# A nanobody against an alligator NLRP3-like protein

A leucine on one of the target's helices offered a patch of hydrocarbon among charged lysines. The starting nanobody gathered side chains from all around it, including an isoleucine, a leucine and two aromatic rings. The target was the NACHT, LRR and PYD domains-containing protein 3-like from Alligator mississippiensis, possibly just one domain of it.

Target sequence: MGCMDRRCADLESSLKHLGKAELKEFKVKLNKYKPQGGFQPVLWSELESADALDIVRVLRSHFLEPYALQVAADIMALINKKDLDSTLRQAHEAPSQGAQRRALYLEVLASLVGRALA

Starting nanobody: QVQLQESGGGLVQAGGSLRLSCAASGTGYIILYTGWYRQAPGKERELVAGIYLSGLTNYADSVKGRFTISRDNAKNTVYLQMNSLKPEDTAVYYCAVYAYDEDTDEFIDKYWGQGTQVTVSS

All structures and binding changes here came from computation, not from experiments. Numbering runs sequentially along each chain, without an antibody scheme. Substitutions always refer to the binder, and each mutant was made from and compared with the best design so far, called the working design.

That central leucine was target L78. Binder I30 and L32 reached it from the CDR1 loop, and Y100 and F107 from CDR3, while CDR2 lay against target Q70, A77, V113 and L117.

## CDR3 and the lysine-lined patch

With Y100M, predicted binding went down. Binder Y100 had packed against target K29 and L78 and hydrogen-bonded to K29, whereas the mutant could not be placed reliably on the target. Methionine is hydrophobic but has neither a flat ring nor a hydroxyl, so the position probably needed more than a greasy side chain.

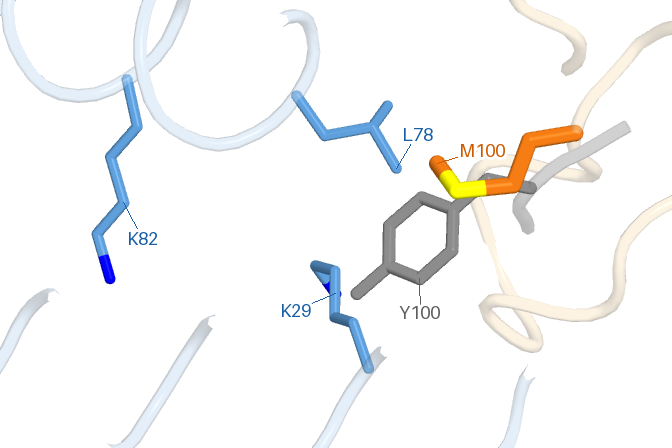
Y100M beside target K29, L78 and K82, with the old side chain gray, the new one orange and target residues blue. Dashes in these pictures mark polar contacts in a single prediction; only those that persist from model to model count as bonds in the text.

The model suggested that Y98G+D109P lowered affinity. Binder Y98 had rested on target Y33 and hydrogen-bonded to the backbone of K34, which binder D109 only grazed. No dependable pose emerged. Glycine removes a side chain and proline restricts the backbone, and either could have unsettled the loop.

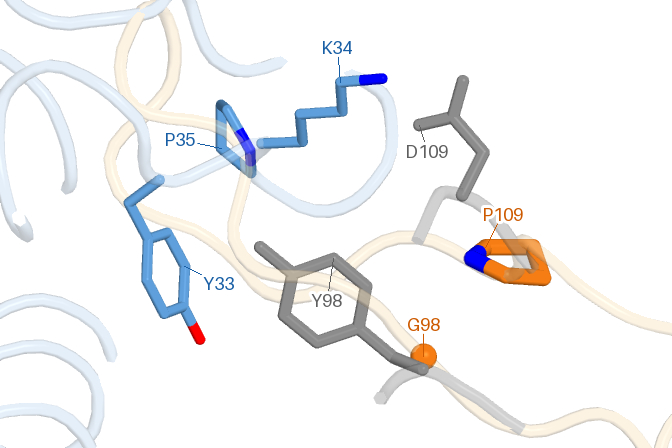
Y98G+D109P laid onto the earlier pose, near target Y33, K34 and P35.

L56V+Y100K+D105T showed a computed loss in affinity, again without a trustworthy pose. Binder L56 had packed on target V113, and D105 had brushed K32. A lysine at 100 would put positive charge beside target K29, a plausible problem, though the three changes could not be separated.

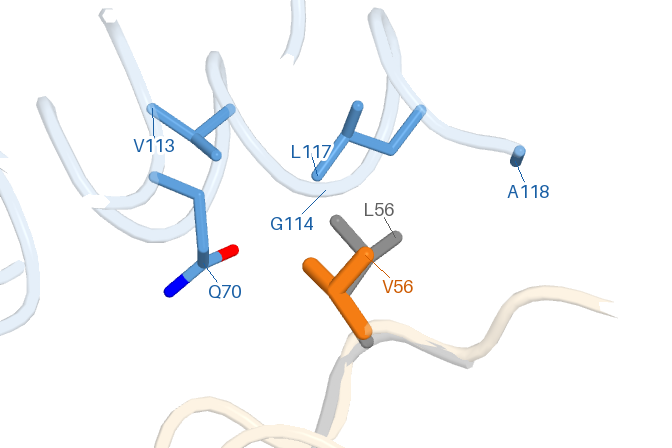
L56V laid onto the earlier pose, near target Q70, V113 and L117.

The binder bearing L32G+Y100F+F107P was predicted to engage less tightly than the working design, and its placement was uncertain. All three original side chains had touched target L78, with F107 also covering K32 and Y33. So much changed that this was no clean test of the tyrosine hydroxyl.

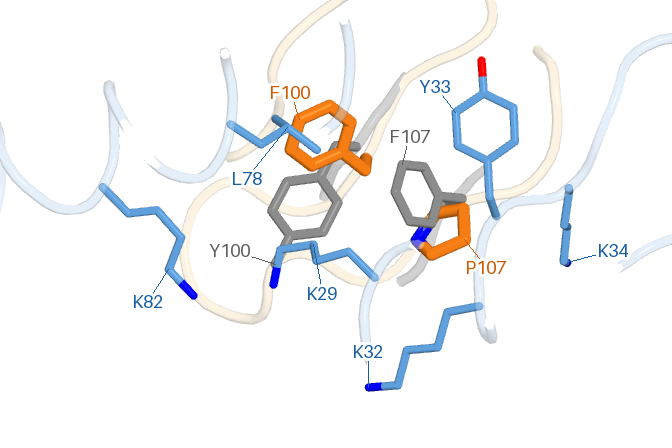
F107P and Y100F laid onto the earlier pose, near target K29, K32, Y33 and L78.

Given Y100D+F107Q+D109F, modelled binding dropped and no clear pose remained. Aspartate might seem a natural partner for target K29, but both rings over L78 had become smaller polar groups. The new phenylalanine, at a position that had scarcely reached target K34, did not rescue the design.

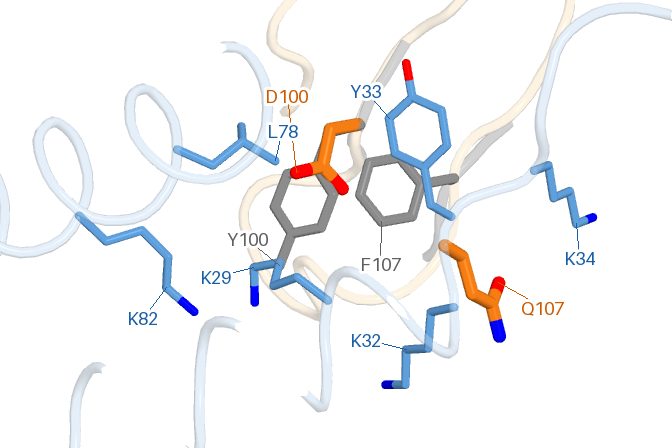
F107Q and Y100D laid onto the earlier pose, near target K29, K32, Y33 and L78.

## CDR2 and the loops beside it

With L56T, predicted binding held about steady, so the working design was kept. The binder shifted: threonine packed on target V108 where leucine had met V113, and binder L32 lost target L78. Position 56 apparently did not require a large hydrophobic side chain.

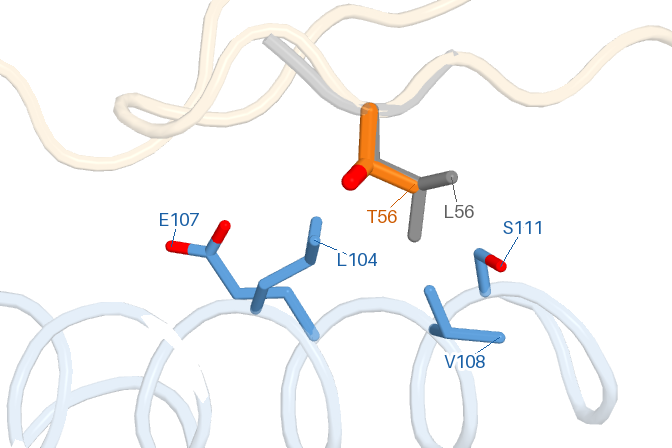
L56T near target L104, E107, V108 and S111, with the old binder laid onto the new pose.

With Y52D+Y100I, computed binding went down and the pose became unreliable. Binder Y52 had packed on target Q70 and L117, and aspartate would bring negative charge near target D74. However, isoleucine at 100 could not hydrogen-bond to target K29, and replacing that tyrosine had already been costly by itself.

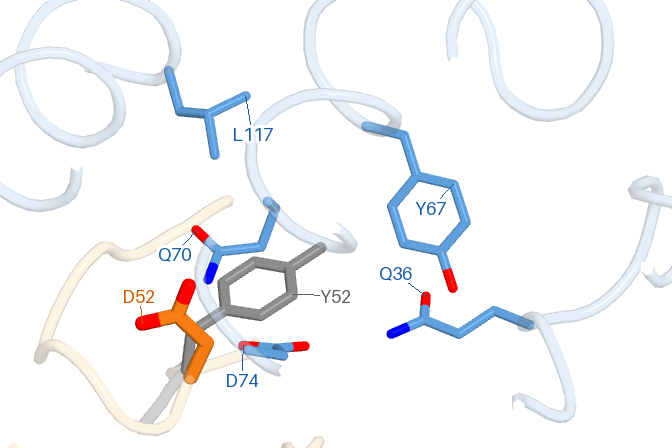
Y52D laid onto the earlier pose, near target Q70, D74 and L117.

The model suggested that Y33N+Y100Q+D105W left affinity lower, with no settled placement. Binder Y33 had made no consistent contact and D105 only a faint one, making position 100 the likeliest cause. Glutamine can hydrogen-bond, but it lacks a ring to lay over target L78.

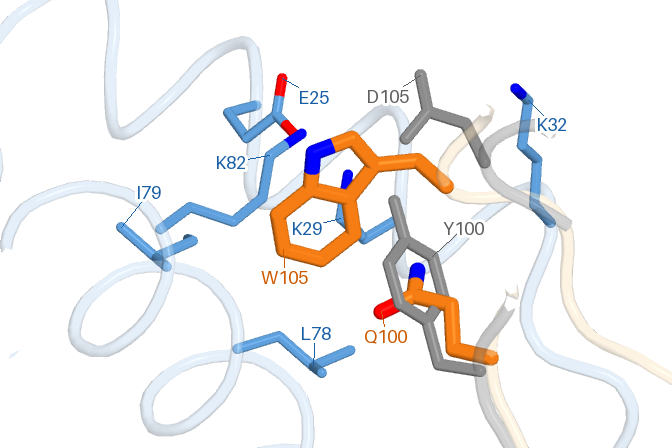
D105W and Y100Q laid onto the earlier pose, near target K29, K32, L78 and K82.

## Along the CDR3 loop

I108Q showed a predicted gain in affinity and became the working design. Neither isoleucine nor glutamine touched the target consistently, so the contacts did not explain the gain. A polar side chain may simply have suited that part of the loop better.

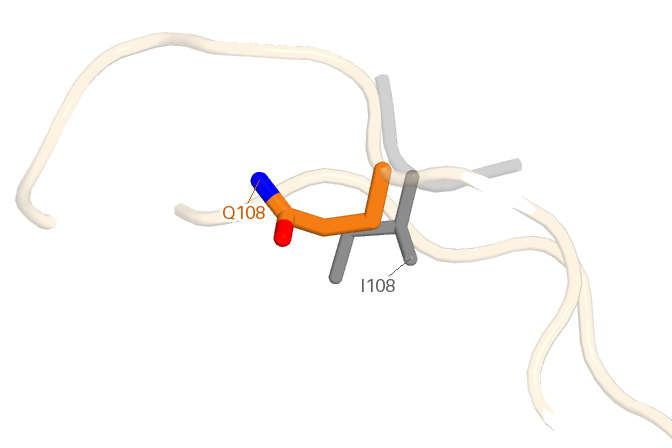
I108Q, with no target residue close enough to be drawn.

The binder bearing Y98F+Q108I+K110Y was expected to engage less tightly than the new working design. Phenylalanine still packed on target Y33 but, lacking a hydroxyl, lost the hydrogen bond to the K34 backbone. Positions 108 and 110 made no steady contact before or after. Reversing the helpful I108Q could also have accounted for the loss.

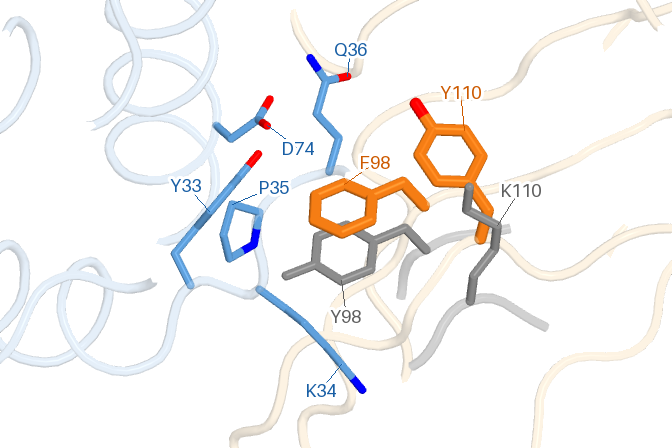
Y98F and K110Y near target Y33, K34, P35 and Q36.

Given F107E, modelled binding dropped sharply, leaving no credible pose. In the working design, binder F107 had packed against target K29, K32, Y33, K34 and L78. Three lysines might suggest an acidic partner, but much of a lysine side chain is hydrocarbon. This spot probably wanted a nonpolar ring more than an opposite charge.

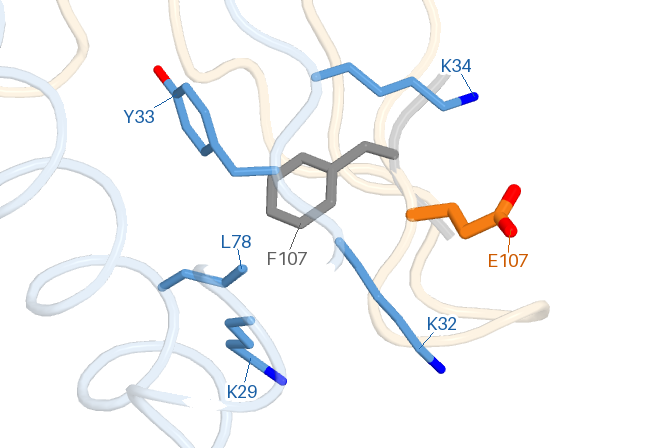
F107E among target K29, K32, Y33, K34 and L78.

## CDR2 and the helices around target D74

With Y52S+L56S, predicted binding improved, and both serines were carried forward. Binder Y52 had by now only skimmed target Q70 and D74, and serine still skimmed D74. S56 kept the packing on target V113 and added a hydrogen bond to the A110 backbone, while binder Y100 gained contact with target K82. Smaller side chains may have let CDR2 settle closer, although neither serine was tested alone.

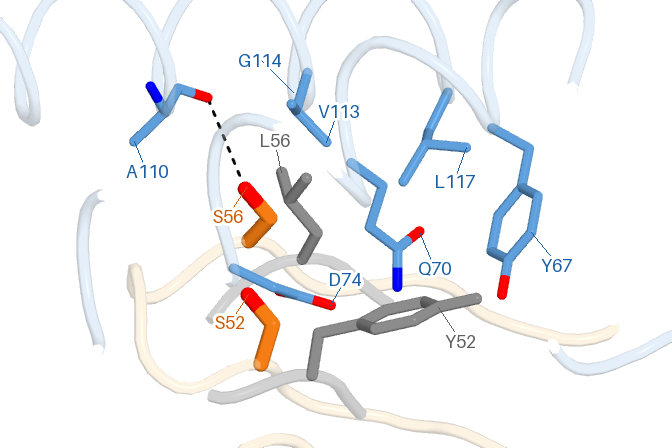
L56S and Y52S near target Q70, D74, A110 and V113.

With L53R+Y98T, computed binding went down steeply. Arginine packed on target A77 as leucine had. Binder Y98 no longer had a steady contact in the working design, and threonine only brushed target Y33 and D74. Binder L32 and Y33 picked up target D74 and Q70, respectively, but target K82 lost both its packing with binder Y100 and its salt bridge with D105. Those losses may have outweighed the gains.

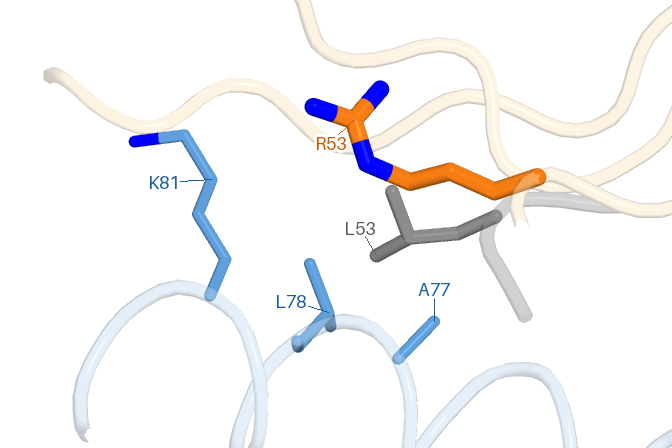
L53R near target A77, L78 and K81.

The model suggested that Y33N+L53M+F107W left affinity far lower. Asparagine made only glancing contacts, and methionine touched target A77 more lightly than leucine had. Tryptophan kept much of the old packing, reached target I75 and hydrogen-bonded to the K29 backbone. Yet the binder moved, losing its L32 contact with target L78, its S56 bond to A110 and its Y100 contact with K82. A new salt bridge from binder E102 to target K81 did not compensate. The larger ring may have forced the shift, but it was not tested separately.

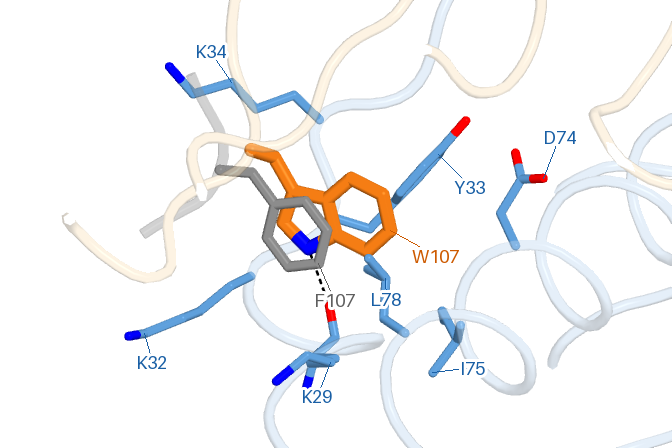
F107W among target K29, K32, Y33, I75 and L78.

## CDR1 and the ends of CDR3

I30L+Q108S showed a large predicted loss in affinity and gave no convincing pose. Binder I30 had packed on target L78 and K81, and Q108 had just reached K34. Both changes looked mild, but one altered the branching at a packed position and the other removed the glutamine that had helped earlier.

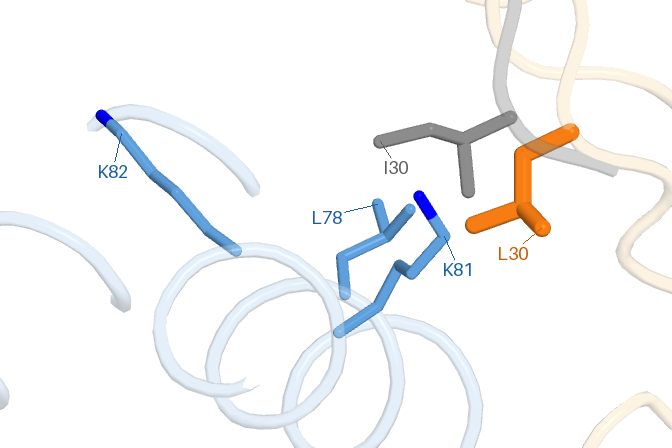
I30L near target L78, K81 and K82.

The binder bearing I30L+L53R+Y98T was predicted to engage less tightly than the working design. Leucine kept the contacts with target L78 and K81, so it could fit there. Binder R53 and T98 behaved much as before, and CDR1 again picked up target D74 and Q70. In the shifted pose, binder E102 paired with target K81 while Y100 lost K82.

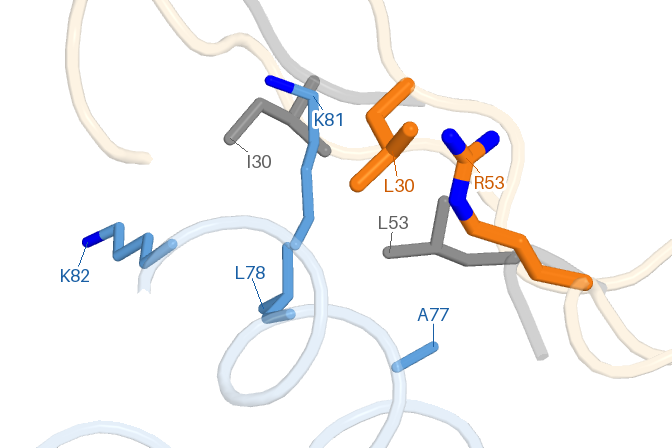
I30L and L53R near target A77, L78, K81 and K82.

Given Y98M, modelled binding dropped. The tyrosine had lacked a steady contact and methionine only grazed target K34, but distant binder S56 lost its hydrogen bond to target A110. Position 98 therefore seemed to influence how the whole binder sat.

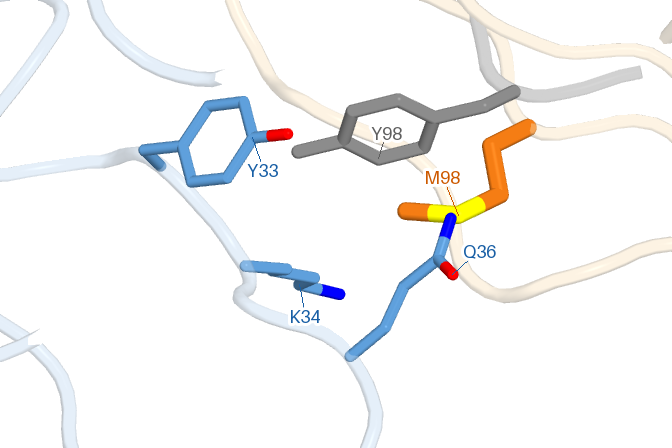
Y98M near target Y33, K34 and Q36.

With L53R+Y98T+K110P, predicted binding improved greatly, and this mutant became the working design. Binder K110 had made no steady contact, but proline packed on target Q36. T98 now packed on target Y33 and hydrogen-bonded to Q36, while R53 traded its packing on target A77 for a hydrogen bond from its own backbone to D74. Binder Y33 also engaged Q36, and L32 gained D74. The binder had moved, giving up the bond to target A110 and both contacts with K82.

Because L53R+Y98T alone had fared far worse, K110P made the difference in this background. Proline may have shaped the end of CDR3 to receive the target loop, although it was never tried without the other two.

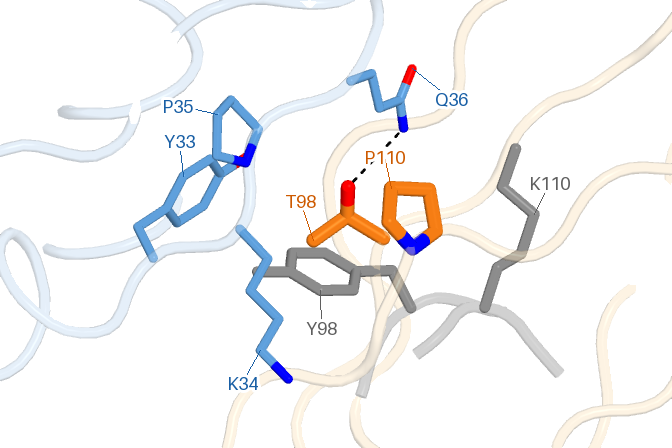
Y98T and K110P near target Y33, K34, P35 and Q36.

## The assembled interface

That mutant was the best overall, with a confidently modelled interface and predicted binding far above the start. It carried Y52S+L53R+L56S+Y98T+I108Q+K110P.

Final nanobody: QVQLQESGGGLVQAGGSLRLSCAASGTGYIILYTGWYRQAPGKERELVAGISRSGSTNYADSVKGRFTISRDNAKNTVYLQMNSLKPEDTAVYYCAVTAYDEDTDEFQDPYWGQGTQVTVSS

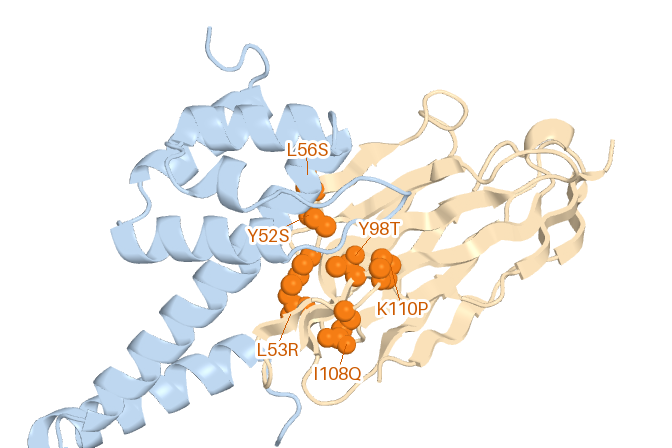
The whole final complex, with the target pale blue, the binder pale orange and side chains that differ from the start as orange spheres.

## What the target asks of a binder

The predictions favored hydrophobic cover for target L78, supplied by binder I30, L32, Y100 and F107. Tyrosine at 100 combined packing with a hydrogen bond to target K29, and phenylalanine at 107 lay against target K29, K32 and Y33. Every mutant that replaced either ring fared worse, though only Y100M and F107E tested them singly.

Around that core, the best model favored polar partners. Target Q36 took hydrogen bonds from binder Y33, Y37, A96 and T98, with P110 packed against it. Target Q70 bonded to binder S56 and N58, and D74 to the backbones of binder Y33 and R53. Binder E102 and D109 formed salt bridges with target K81 and K34, although E102 also lay near the like-charged target D85.

The predictions thus favored keeping both rings, serines at 52 and 56, and glutamine at 108. They argued against trading a ring for a charge merely because lysines were near, and against using R53 and T98 without P110.